User: The target is an HTH arsR-type domain-containing protein from unclassified Bacteroidota, possibly just one domain of it. Where does this minibinder sit?

Target: MLDTLITSKTRLRLLFTLFVDPNNEGYLRGFANDFGDSTNAIRKELNRLYEAQYLVKFDKGNRVYYKANTQHVLYQDLQRLLITVQNNEGTKSNQL

Starting binder: DDDDDEDEDDDEEDDEDERRRSRVMRWLNRYPGPRLIRALIRYAREVIRALAGSSSEDSRRLVLAAKALIYLILN

The two are predicted to dock like this:
């Protein structure tokens, strides 16, 4: 149970980081450093999102970078949902 | 020691996108993951419920996105 929530937390961090601002880009070790997660956890989630076509990837120097696929038909709607939840949770008590 | 506080001379690129990204990361680090997950699922379910039966293309696409978000959280 707790491991599933940790995995989902990594995925949600990638979604918020990459979808709220589509100009954001990053590579595996950069995400691992920013999130404090292992590179294996980040790689797993990047692969999932890429295979589901939510991300695009490109070569830049010696690294593979990822960013949101703004051509995805649901991109704008997902972005809107994420921003709305972020705003709602920032304005009210933390409650489960 | 060798932990030198480096010059903070990268404020040259004063970029609202960079400041916004930094705020998102700080928020994500402070907000408990399980609480965020529950908030996302709750809101996505509310969207689906509120827009059930709507024939608007925008509403249908938003419902699909809410379902996709729940799927991404649970799988």

Expert: Its helices 2, 3 and 4 cover a mostly helical site. The target offers hydrophobic L12, F16, L74, L78, L81 and V85, bordered by charged R11, R13, D34, D77 and E89. Every structure and binding verdict here comes from modeling, not measurement.

User: The first candidate makes the edits D17N, M25L, P34R and L62M. Binder M25 rests on target D34 and F35, L62 on target D77 and L81, and the others have no lasting contact. What happens?

Expert: It is predicted to bind better and becomes the working design. N17 hydrogen-bonds to target E25, L25 keeps the same neighbors, R34 stays free, and M62 adds target R80. Removing an acid near E25 and lengthening residue 62 may both help, but neither is tested alone.

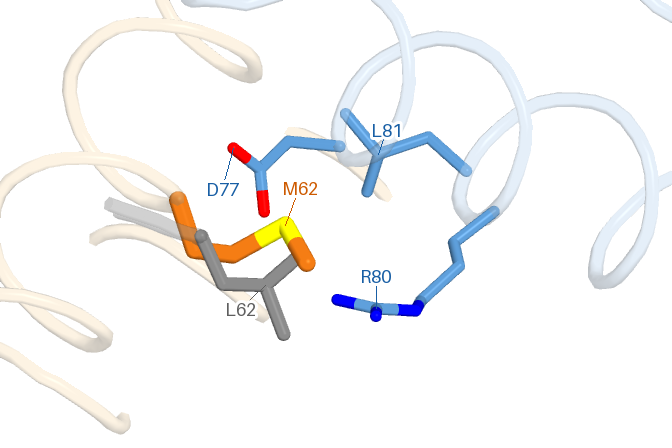
L62M beside target D77, R80 and L81, with the old side chain gray, the new one orange and target residues blue. Dashes in these pictures mark polar contacts in a single prediction; the discussion ignores those that don't recur across predictions.

User: Next come V24A, Y31R, R61G and L74V. V24 meets target F16 and T17, Y31 hydrogen-bonds to target E89 and S93, R61 pairs with target D77, and binder L74 grazes target R11.

Expert: This candidate is less likely to bind, by the model. A24 and V74 touch nothing consistently, while R31 and G61 only skim the target. Lost packing, hydrogen bonds and a salt bridge probably share the cost.

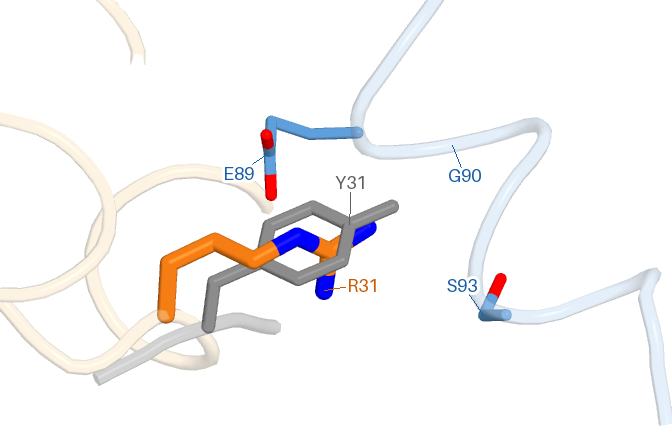
Y31R near target E89, G90 and S93.

User: What about L25V, A66W and L72W? L25 lies against target D34 and F35, A66 brushes target L81, and L72 meets target L49 and Y54.

Expert: That is a far poorer predicted binder. V25 keeps its neighbors, W66 reaches target D77 and L81, and W72 adds target R11 and A52. However, binder L40 loses target F16 and L82, so the bulky rings may unsettle the central packing.

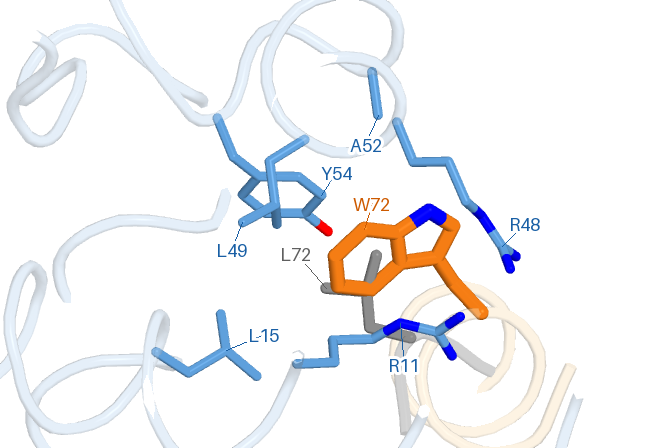
L72W among target R11, L15, R48, L49, A52 and Y54.

User: And V24I alone, where valine touches target F16 and T17?

Expert: The candidate is more likely to bind, by the model, and becomes the working design. I24 keeps both neighbors, and its extra carbon plausibly fills the space beside F16 better. Elsewhere, binder L69 gains target L78, and I73 gains target R11 and L12.

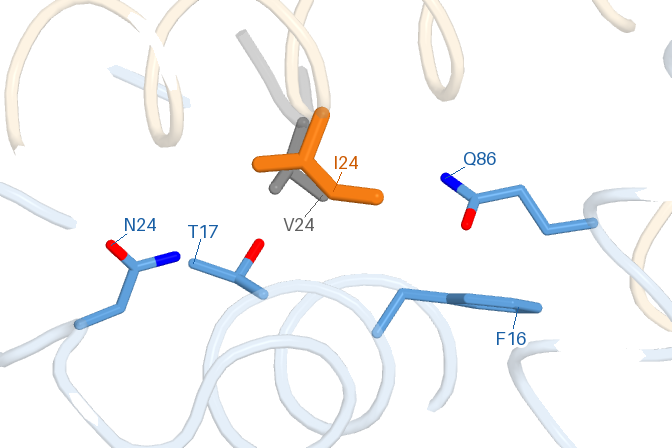
V24I with target F16, T17, N24 and Q86.

User: Now E13M, M62S, A66Q and L69M. E13 has no regular partner, M62 spans target D77, R80 and L81, A66 grazes L81, and L69 meets target L78, L81 and L82.

Expert: These are predicted to bind worse together. M13 stays free, M69 keeps the same leucines, and S62 and Q66 make only glancing contact. The likeliest cost is serine's inability to cover what methionine does.

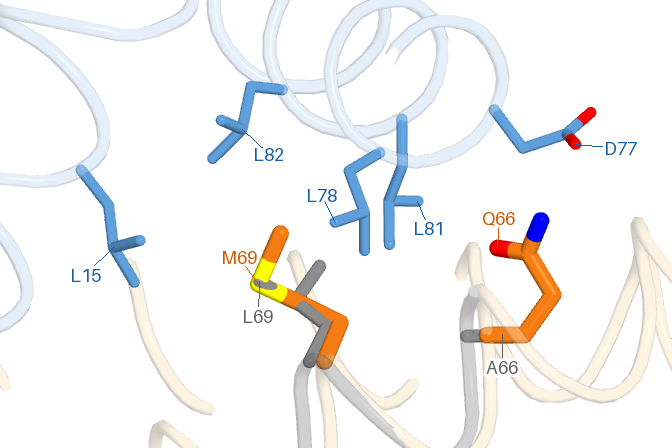
L69M and A66Q near target L15, D77, L78, L81 and L82.

User: How about L28Q, V47S, R61Y and A68M? L28 sits against target R13 and F16, V47 against target L81, R61 pairs with target D77, and A68 skims target Y54 and L74.

Expert: The candidate is far less likely to bind, by the model, which cannot place it reliably, so its contacts are unknown. Making hydrophobic contact residues polar while removing a salt bridge is a plausible cause.

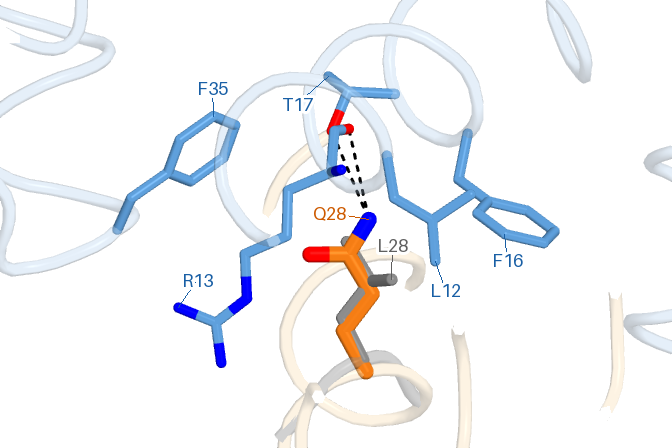
L28Q with target L12, R13, F16, T17 and F35.

User: Take R20K, I37L, D58L and I73V. R20 pairs with target D21, I37 touches target S8 and L12, D58 is free, and I73 meets target R11, L12 and L15.

Expert: This makes a poorer predicted binder. K20 keeps the salt bridge and L58 brushes target D77, but L37 loses S8, and V73 packs only against L12. Even conservative swaps seem to thin the packing here.

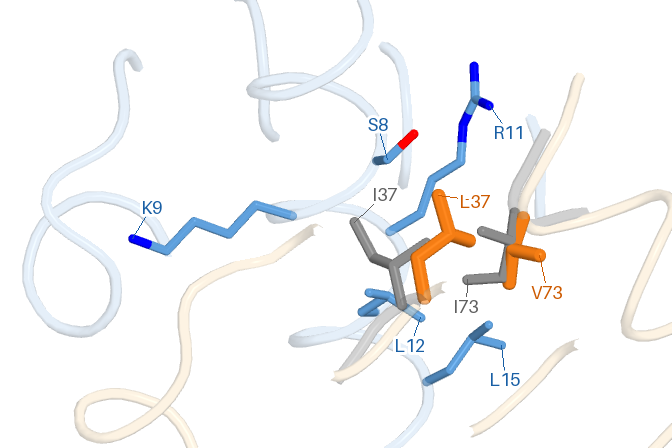
I73V and I37L beside target S8, K9, R11, L12 and L15.

User: What of N17D, M62F and L72A? N17 grazes target N23 and N24, M62 covers target D77, R80 and L81, and L72 meets target L49 and Y54.

Expert: The combination is predicted to bind far worse. D17 has no partner, F62 keeps methionine's neighbors, and A72 loses L49 and Y54 but has a backbone hydrogen bond to target R11. The space alanine leaves is a likely contributor.

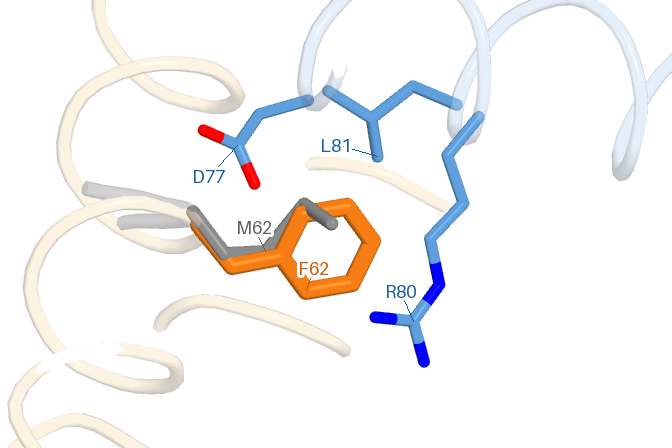
M62F against target D77, R80 and L81.

User: Does D11T matter? Binder D11 is in a loop, without lasting target contact.

Expert: It is about as likely to bind, by the model, and is not kept. T11 merely brushes target R63, which suggests a peripheral position.

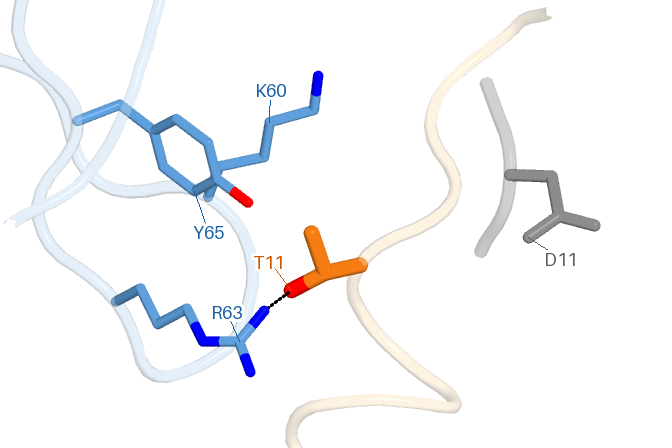
D11T near target K60, R63 and Y65, with the old binder overlaid on the new pose.

User: And Y43H, where tyrosine lies across target L81, T84 and V85?

Expert: It is predicted to bind about equally well, so Y43 stays. Histidine meets the same residues, and either ring seems able to cover this patch.

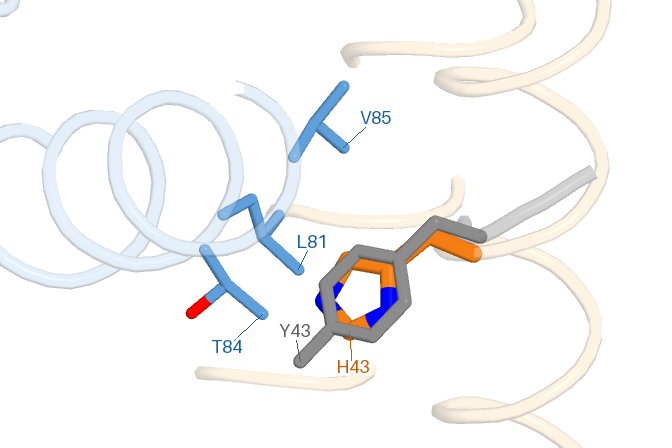
Y43H over target L81, T84 and V85.

User: Next are Y31H, M62Y and N75W. Y31 touches and hydrogen-bonds to target E89, M62 spans target D77, R80 and L81, and N75's backbone bonds to target R11 and R48.

Expert: By the model, this candidate is less likely to bind. H31 and W75 still touch E89 and R48 respectively, but the hydrogen bonds are gone, which may contribute. Y62 keeps the same neighbors, though a rigid ring may suit them less than flexible methionine.

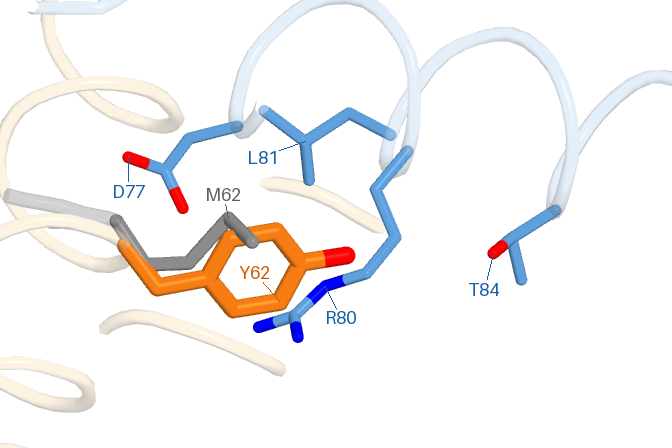
M62Y beside target D77, R80, L81 and T84.

User: Consider R21E, R61G and M62V. R21 skims target N24, E25 and D34, R61 pairs with target D77, and M62 covers D77, R80 and L81.

Expert: The result is a much poorer predicted binder, and its pose shifts. E21 finds no partner, G61 loses the salt bridge, and V62 has only a backbone bond to D77. Helix 4 probably loses its hold, while glutamate may be repelled by the target's acids.

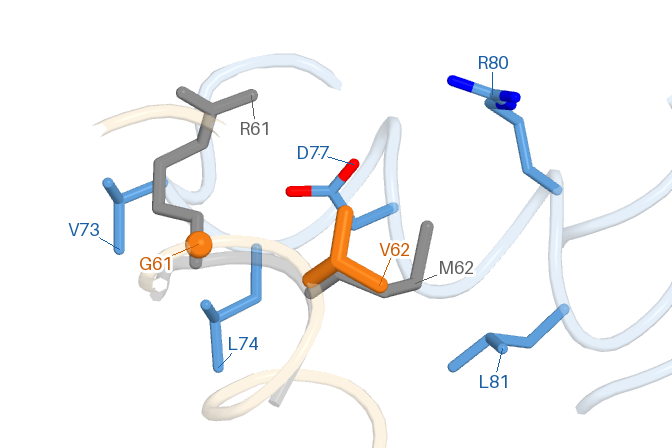
M62V and R61G near target V73, L74, D77, R80 and L81.

User: What about R21M, Y31N and P32L? R21 lightly touches target N24, E25 and D34, Y31 hydrogen-bonds to target E89, and loop residue P32 is free.

Expert: This candidate is predicted to bind better and becomes the working design. M21 settles against target T17, N24 and F31, and L32 against target K9, L12 and R13. That new packing plausibly outweighs the lost hydrogen bond, as N31 only grazes target E89 and G90. No single edit can take the credit.

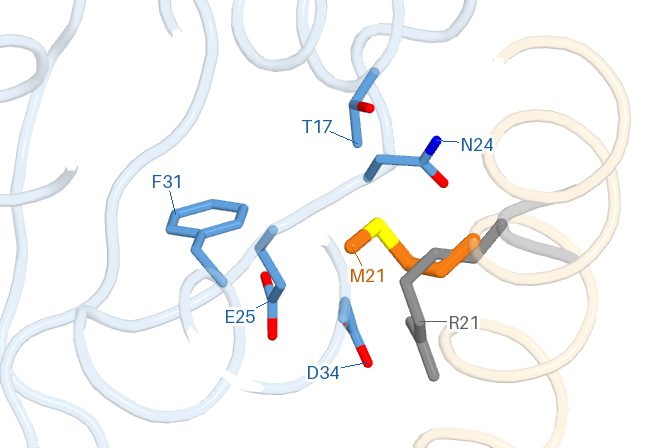
R21M among target T17, N24, E25, F31 and D34.

User: And L40P? This helix 3 leucine meets target L12, F16 and V85.

Expert: It gives a poorer predicted binder, although P40 has the same neighbors. Proline lacks the backbone NH a helix uses, so it may distort helix 3. Binder L64 and L72 also lose target L74 and R11, respectively.

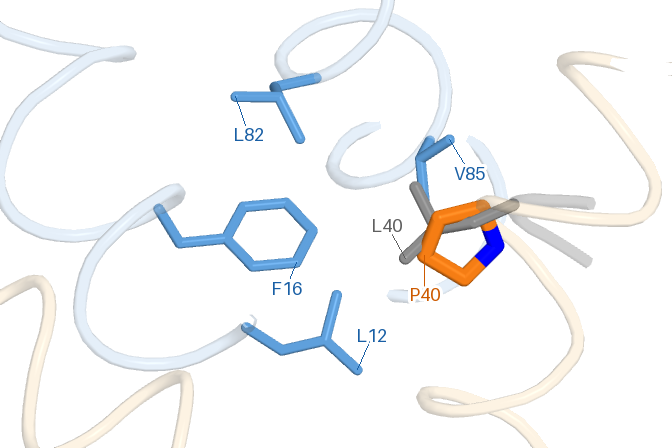
L40P with target L12, F16, L82 and V85.

User: Now M21E, R30K, R35M and L69F. M21 meets target T17, N24 and F31, R30 brushes target Q95, R35 pairs with target E89, and L69 touches target L81.

Expert: The model makes this far less likely to bind. E21 puts a negative charge near target D34, while K30 and M35 have no partners. F69 adds target L78 and L82, but repulsion, a lost salt bridge and possible crowding could all count against it.

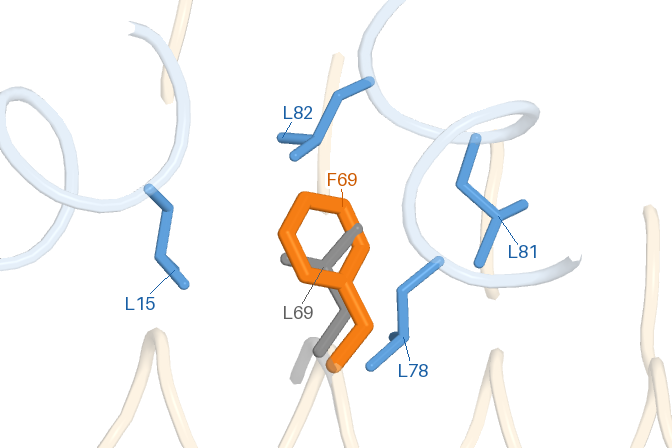
L69F among target L15, L78, L81 and L82.

User: How does A65V fare? Alanine sits against target L74, D77 and L78.

Expert: It is predicted to bind far worse. V65 has the same neighbors, and binder L72 loses target Y54. Contacts alone hardly explain so large a drop. Branched valine is probably too big for this spot, and it favors helices less than alanine.

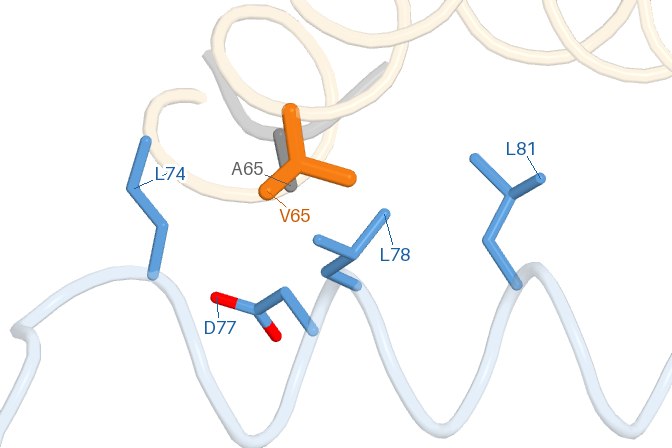
A65V against target L74, D77, L78 and L81.

User: Then R42G, L69Y and N75I? R42 is free, L69 touches target L81, and N75's backbone bonds to target R48.

Expert: That is a far poorer predicted binder, with no trustworthy pose to read contacts from. Glycine may weaken helix 3, and tyrosine may force a large, polar-tipped ring among the target's leucines.

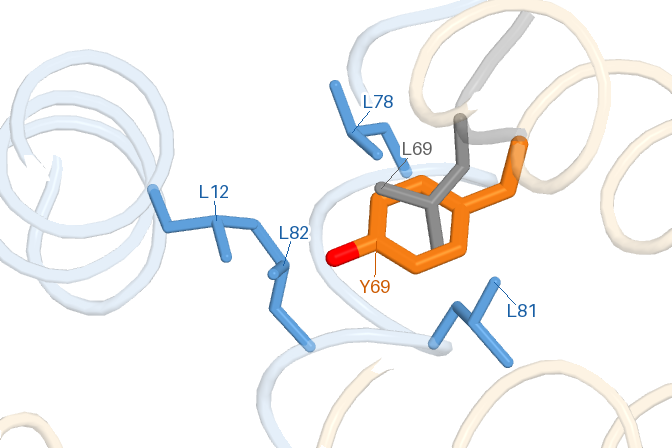
L69Y near target L12, L78, L81 and L82.

User: What about L72V? Leucine meets target R11, L15 and Y54, and its backbone bonds to R11.

Expert: The candidate is less likely to bind, by the model. V72 holds on to R11 but loses L15 and Y54, apparently for lack of reach. Alanine and tryptophan also appear in poorer predicted binders, which suggests leucine's size suits this spot.

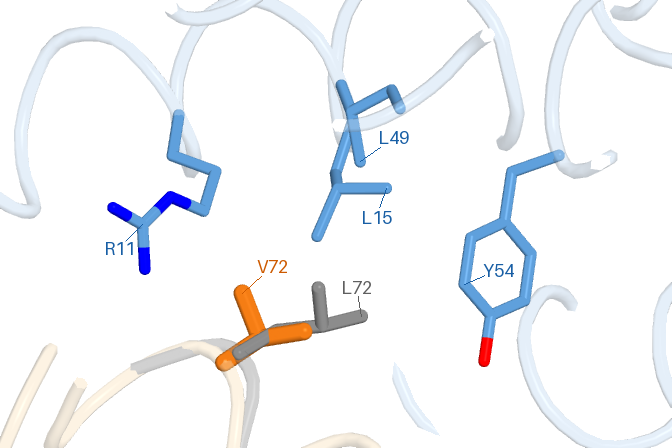
L72V beside target R11, L15, L49 and Y54.

User: Which design comes out best overall?

Expert: The working design carrying D17N, R21M, V24I, M25L, Y31N, P32L, P34R and L62M. It is predicted to bind far better than the start, with a confidently modeled interface.

Final binder: DDDDDEDEDDDEEDDENERRMSRILRWLNRNLGRRLIRALIRYAREVIRALAGSSSEDSRRMVLAAKALIYLILN

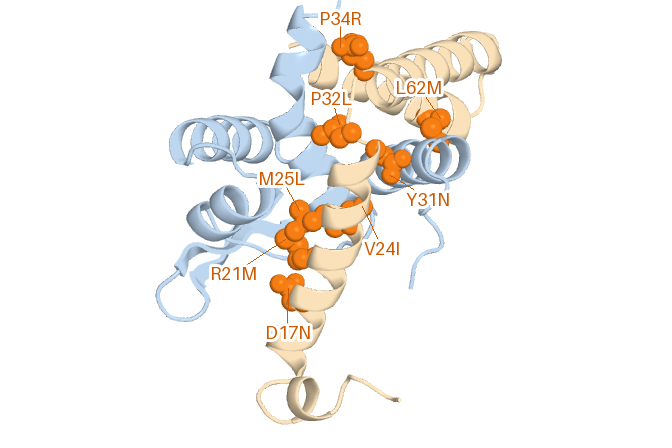
The final complex, with the target pale blue, the binder pale orange and side chains that differ from the start as orange spheres.

User: So what does this target want from a binder?

Expert: The predictions favor closely fitted hydrophobic side chains. Binder I24, W27, L28, L36 and L40 surround target F16, with isoleucine preferred over valine at 24. On helix 4, they favor tiny alanine at 65 and leucine at 72, reaching target L15 and Y54. Either tyrosine or histidine serves at 43.

Evidence from combined edits is less certain. It favors M21 by target F31, L32 and I73 by target L12, and M62 and L69 by target L81. At the rim, it supports keeping binder R35 and R61 paired with target E89 and D77.

The predictions argue against proline at 40 and valine at 65 or 72. More tentatively, they disfavor glutamate at 21, short side chains at 61 or 62, and aromatic rings at 62, 69 or 72, even where those rings add contacts.